# A nanobody interface on the methyltransferase Erm

A binder for this site on Erm, a 23S ribosomal RNA methyltransferase from Amycolatopsis, faces a problem of mixed chemistry. A helix, strands and loops bring nonpolar side chains together with backbone polar groups and an acidic side chain, and any polar group that gives up its water needs a new partner. The binder is a nanobody (VHH) of 126 residues. All structures and binding outcomes here are computed rather than measured.

Target sequence: MRTQRPGRHELGQNFLIDRNTIETVVKLVAATGGPIIEFGTGDGALTWALERLGRPLTGIEIDARHAARLARRVRASTEIITADYLRFPLPKTPHVLVGNLPFHLTTATLRHVLAAPGWTDAVLLVQWEVARRRAGVGGATMMTAQWWPWFDFRLAGRVPATAFRPKPGVDGGLLTMTRRERPLVEAADLQRYQDFVRRVFTRPGKEVVPKRLTAHQWAEAFRLRRGNPVRARGVSSNRTGRRR

Starting nanobody: EVQLVESGGGLVQPGGSLRLSCAASGRTSSIRDMAWFRQAPGQEREFVAGIILSIGTMLYADSVRGRFTNSRDNSKNTLYLQMNSLRAEDTAVYYCAASSSKSLGDYTSADNFDYWGQGTLVTVSS

Numbering runs sequentially along each chain and follows no antibody scheme. In the starting model, the binder's CDR2 loop lies on a largely nonpolar surface that includes the target's Ile37, Phe88, Pro89 and Pro91. CDR3 pairs its backbone with the target strand at Ile80 and Thr82, while CDR1 reaches the target's Ala76 and Glu79. Each variant is built on the best design so far, and all mutations are in the binder.

## The surroundings of the target's Glu79

The first variant combines S54D and S103G. In CDR2, Ser54 donates or accepts hydrogen bonds with the target's Thr58 and Glu79, and in CDR3, Ser103 grazes the target's Ala67, Ala68, Ala71 and Ile80. Relative to the starting design, the pair greatly weakens the predicted association, and no reliable pose emerges. An aspartate could be repelled by Glu79, and a glycine could loosen CDR3, but the two effects cannot be separated.

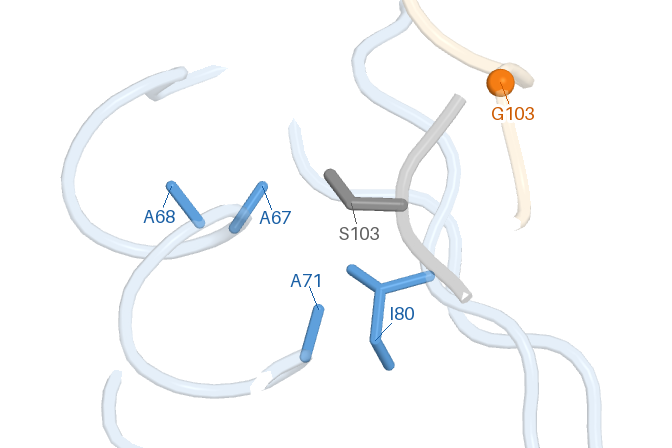
S103G, laid onto the earlier design's pose near the target's Ala67, Ala68, Ala71 and Ile80, with the old side chain in gray, the new residue in orange and target residues in blue. Dashes in these pictures mark polar contacts in a single prediction; the text goes by what most predictions agree on, which may be fewer bonds.

The next mutation is S101Y, at a CDR3 serine that only brushes the target's Glu79. The predicted outcome is a steep decline in binding, with no dependable placement of the nanobody. So light a contact does not explain the loss, although a large ring may disturb the shape of the loop.

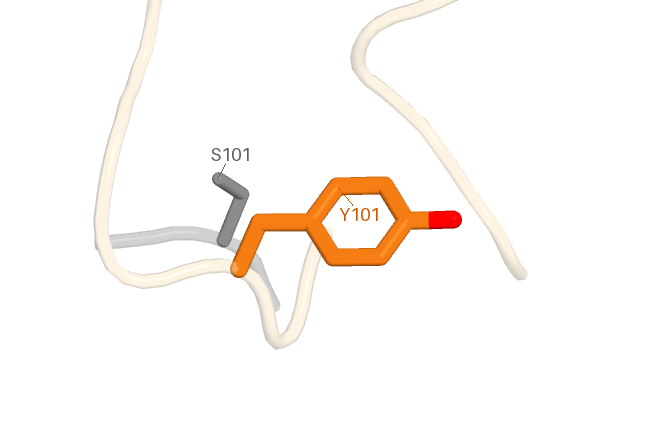
S101Y, with no target residue close enough to be drawn.

S54A removes the hydroxyl through which the binder's Ser54 bonds to the target's Thr58 and Glu79. By the model's reckoning, this variant binds about as well as the starting design, which is retained. Ala54 makes no lasting contact, so the serine's hydrogen bonds appear dispensable, perhaps because water serves these partners equally well.

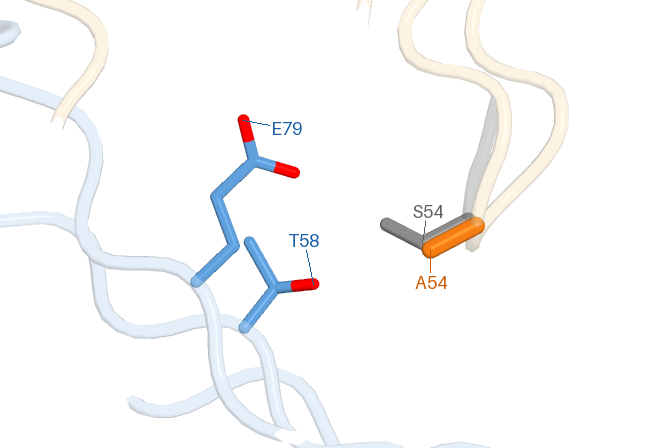
S54A beside the target's Thr58 and Glu79.

## The target loop from Phe88 to Pro91

T57L and S100T are introduced together. The binder's Thr57 rests on the target's Phe88 and Pro89 and forms a hydrogen bond to the Pro89 backbone, whereas Ser100 in CDR3 has no persistent contact. Following these mutations, the complex shows improved predicted binding, and the variant becomes the best design so far.

Leu57 gives up the hydrogen bond but covers the target's Phe88, Pro89, Leu90 and Pro91. The binder's Tyr107 now meets Phe88, and its Ile55 leaves that ring. A flexible aliphatic side chain suits such a nonpolar patch, and Thr100 remains out of steady contact, so the leucine is the likelier source of the gain, although neither mutation is tested alone.

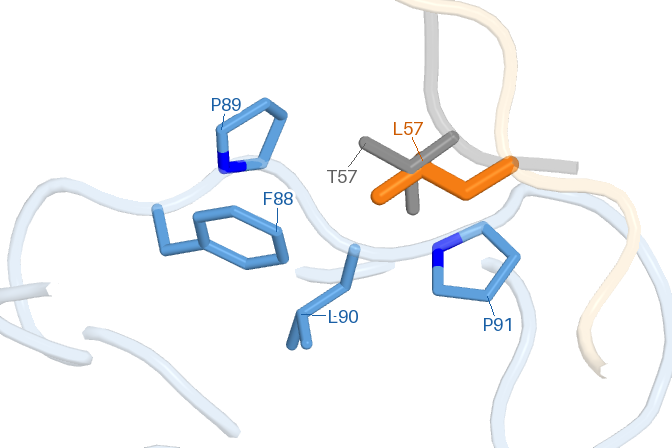
T57L against the target's Phe88, Pro89, Leu90 and Pro91.

I55W and L57F place aromatic rings at two CDR2 positions. Ile55 lies against the target's Ile37, Thr58 and Pro91, and Leu57 spans Phe88 to Pro91. Compared with the best design so far, the pair sharply weakens the modelled association and leaves no credible pose. Either ring, or both, may be too bulky for the space available.

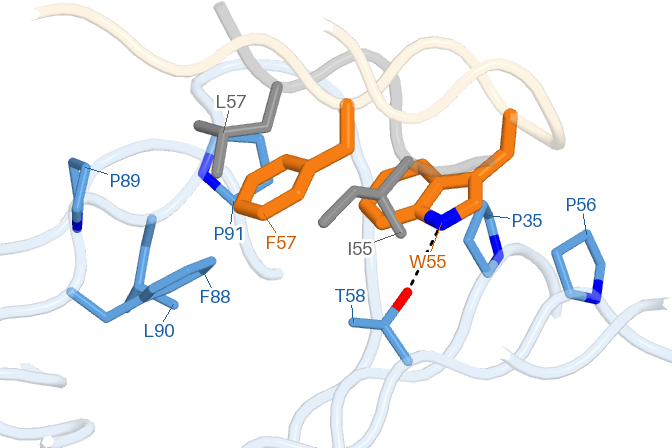
I55W and L57F with the target's Pro35, Pro56, Thr58 and Phe88 to Pro91.

L57F is then made alone, replacing the leucine on the same target loop while keeping Ile55. The result is again a large decline in predicted binding, without a settled pose. Phenylalanine is thus sufficient for the loss, which leaves the effect of Trp55 unknown. Hydrophobicity is evidently not enough at position 57, where a flat, rigid ring probably fits less well than leucine.

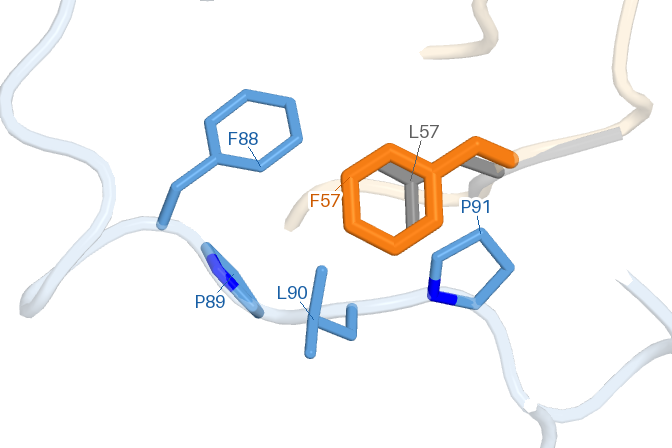
L57F beside the target's Phe88, Pro89, Leu90 and Pro91.

## Positions along CDR2 and CDR3

T108S removes a methyl group from a CDR3 residue that has no stable contact with the target. The variant is computed to bind about as well as the best design so far and is not carried forward. Ser108 also stays clear of the target, which probably explains the tolerance. Elsewhere, the backbone of the binder's Ile55 gains a hydrogen bond to the target's Thr93, and Leu104 replaces Ile52 against the target's Ile81, with no evident net benefit.

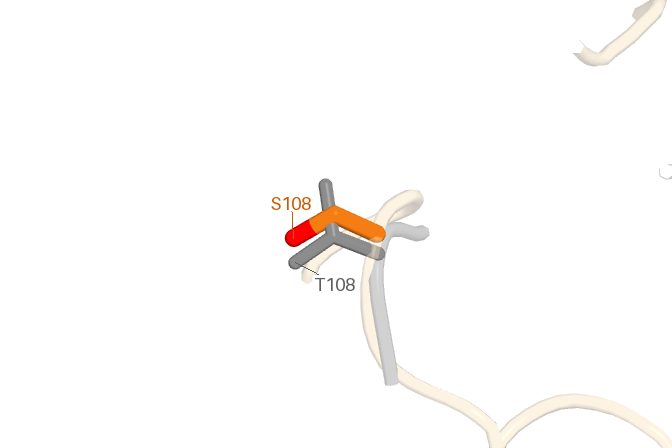
T108S, with no target residue near enough to be shown.

S54A returns, now with G105N. In the best design so far, Ser54 bonds to the target's Thr58, and Gly105 lightly touches the target's Thr82. After both mutations, the complex shows essentially unchanged predicted binding, and neither is kept. Ala54 skims the target's Pro35 and Pro56, and Asn105 remains at the fringe of Thr82. The binder's Leu104 again takes over the target's Ile81 from Ile52, while Lys102 stops packing against the target's Ala71. Both mutated positions seem to contribute little through direct contact.

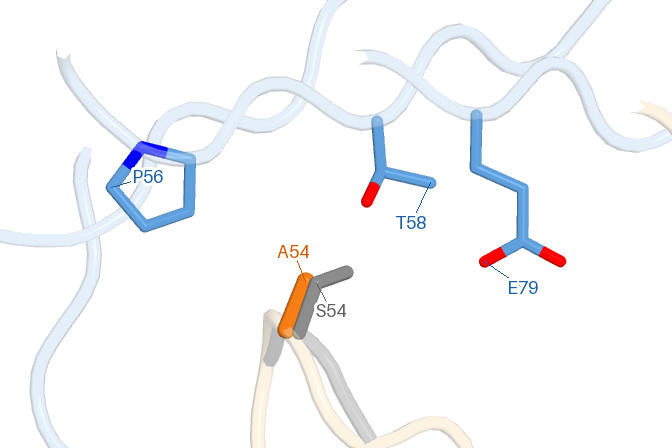
S54A near the target's Pro56, Thr58 and Glu79.

L59V shortens a CDR2 side chain that rests on the target's Pro89, and the accompanying S101H replaces the serine that brushes the target's Glu79. Relative to the best design so far, the expected association is far weaker, and the nanobody cannot be placed with confidence. Valine may fall short of Pro89, or histidine may disturb CDR3 as tyrosine is suspected to do. This variant cannot distinguish the two.

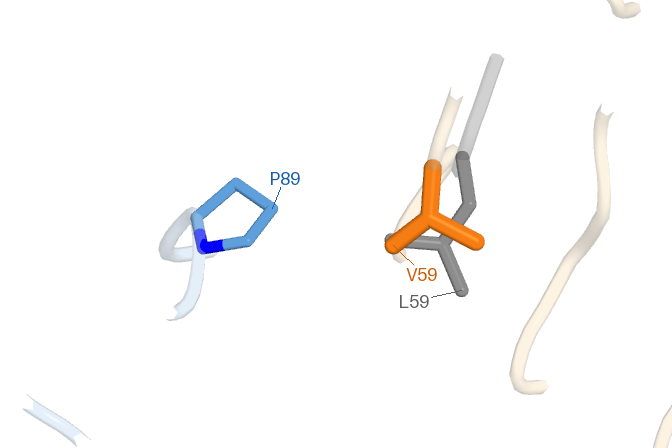
L59V next to the target's Pro89.

S54D is next paired with Y107W. The binder's Ser54 bonds to the target's Thr58, and Tyr107 sits against the target's Phe88. The computed outcome is a severe decline in binding, with no trustworthy pose. Both variants carrying Asp54 fare badly while alanine is tolerated, a pattern consistent with repulsion from Glu79. Aspartate is never tested alone, however, and the larger tryptophan could itself crowd Phe88.

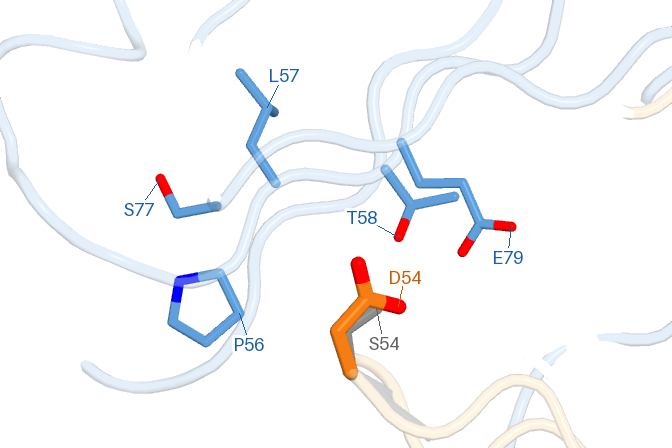
S54D, laid onto the earlier design's pose, among the target's Pro56, Leu57, Thr58, Ser77 and Glu79.

## The target helix, strand and adjoining loop

S103Y enlarges the CDR3 serine that grazes the target's Ala67, Ala68, Ala71 and Ile80. In the model's estimate, this variant is a far stronger binder than the best design so far, and it takes that place.

Tyr103 lies across the three helix alanines and the target's Thr82, to which it also forms a hydrogen bond. The binder's Leu104 gains packing against the target's Ile81, while the Ser54 bond to Thr58 and the Lys102 packing on Ala71 are lost. Alanines leave a low, nonpolar face on a helix, and the ring probably supplies the surface needed to cover it while linking it to the strand. Because this is a single mutation, the gain can be assigned to it.

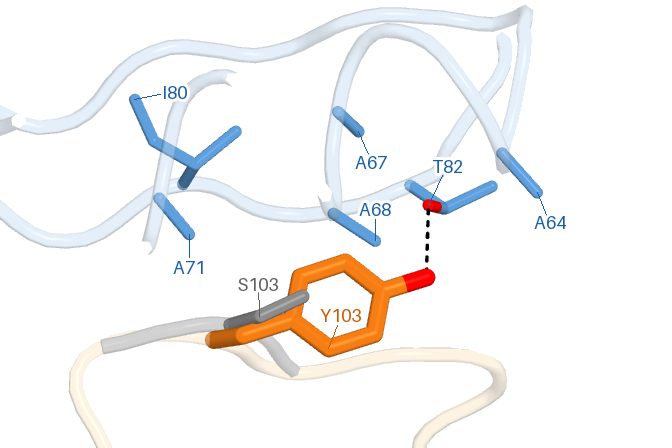
S103Y with the target's Ala64, Ala67, Ala68, Ala71, Ile80 and Thr82.

L57T and Y103P replace the leucine on the target's Phe88 to Pro91 and the tyrosine on its helix and Thr82. Following these mutations, modelled binding is heavily impaired and no convincing pose remains. The starting design accommodates Thr57, so reversion alone is an unlikely explanation. Proline removes the ring and may also distort the backbone just before Leu104, although its share is not isolated.

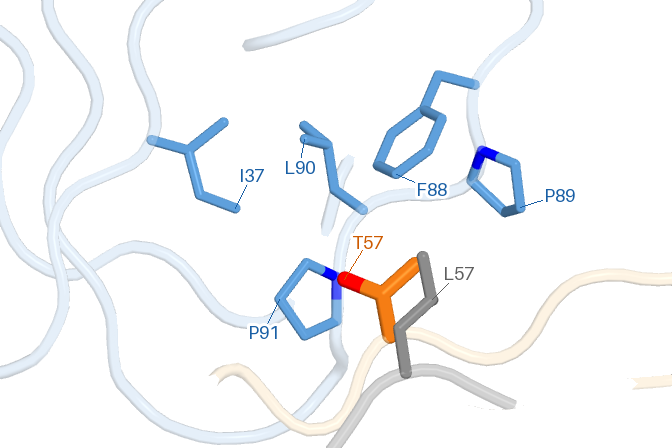
L57T near the target's Ile37 and Phe88 to Pro91.

L104H alters a binder residue whose backbone forms hydrogen bonds with the target's Ile80 and Thr82 and whose side chain meets Ile81. Against the best design so far, the mutation greatly weakens the predicted association. His104 keeps the backbone bonds but loses the Ile81 packing. New contacts from the binder's Arg32, Leu59 and Lys102, to the target's Glu79, Phe88 and Val74 respectively, do not compensate. A polar imidazole is probably a poor neighbour for isoleucine, even when the strand pairing survives.

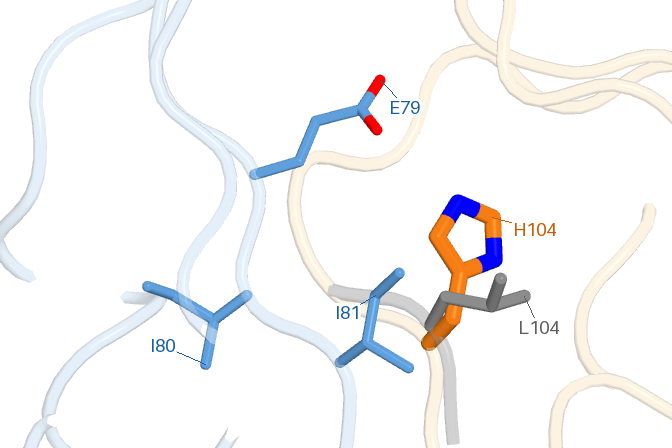
L104H beside the target's Glu79, Ile80 and Ile81.

L57I and L59P change two CDR2 leucines, the first covering the target's Phe88 to Pro91 and the second resting on Pro89. The predicted outcome is a large decline in binding. Ile57 reaches the same target residues as leucine, but Pro59 has no sustained contact. The binder's Ile55 also loses the target's Pro91, while Ile52 gains Phe88. Proline is the more plausible cause, since it gives up packing and constrains the backbone, but a poorer fit of isoleucine cannot be excluded.

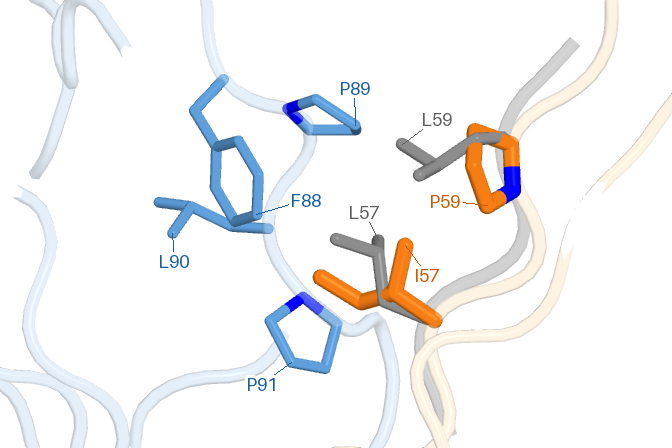
L57I and L59P with the target's Phe88, Pro89, Leu90 and Pro91.

## The resulting complex

The best design overall carries T57L, S100T and S103Y. It is predicted to bind far better than the starting nanobody, although its modelled interface is only moderately certain.

Final sequence: EVQLVESGGGLVQPGGSLRLSCAASGRTSSIRDMAWFRQAPGQEREFVAGIILSIGLMLYADSVRGRFTNSRDNSKNTLYLQMNSLRAEDTAVYYCAASTSKYLGDYTSADNFDYWGQGTLVTVSS

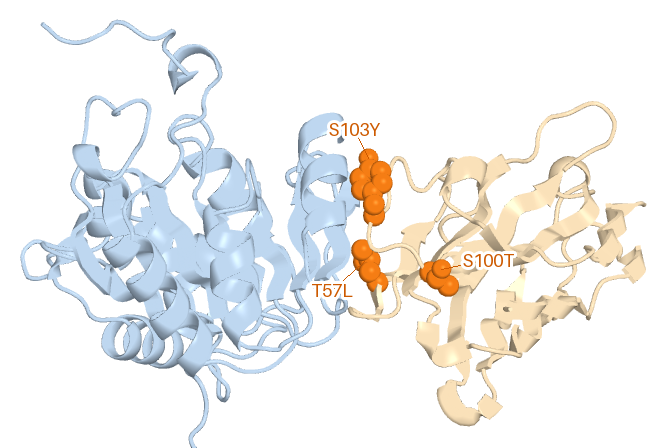
The whole final complex, with the target in pale blue, the binder in pale orange and the side chains that differ from the start as orange spheres.

## What the target asks of a binder

The predictions favor well-fitted nonpolar side chains on either side of a backbone pairing with the target strand. In CDR3, they favor tyrosine at position 103, covering the target's helix alanines and bonding to Thr82, and leucine at 104, against Ile81. In CDR2, they favor the aliphatic set of Ile55, Leu57 and Leu59 over the target's Ile37 and its Phe88 to Pro91 loop, with Tyr107 from CDR3 also meeting Phe88. The binder's Lys102 and Arg32 supply hydrogen bonds to the target backbone, but neither is varied, so their importance is untested.

Positions 54, 105 and 108 tolerate the small, neutral replacements tried, without predicted gain. The clearest mutations to avoid are phenylalanine at 57, tyrosine at 101 and histidine at 104. Aspartate at 54, tryptophan at 55 or 107, histidine at 101, proline at 59 or 103, valine at 59 and glycine at 103 also warrant caution, though the evidence against them comes only from paired mutations.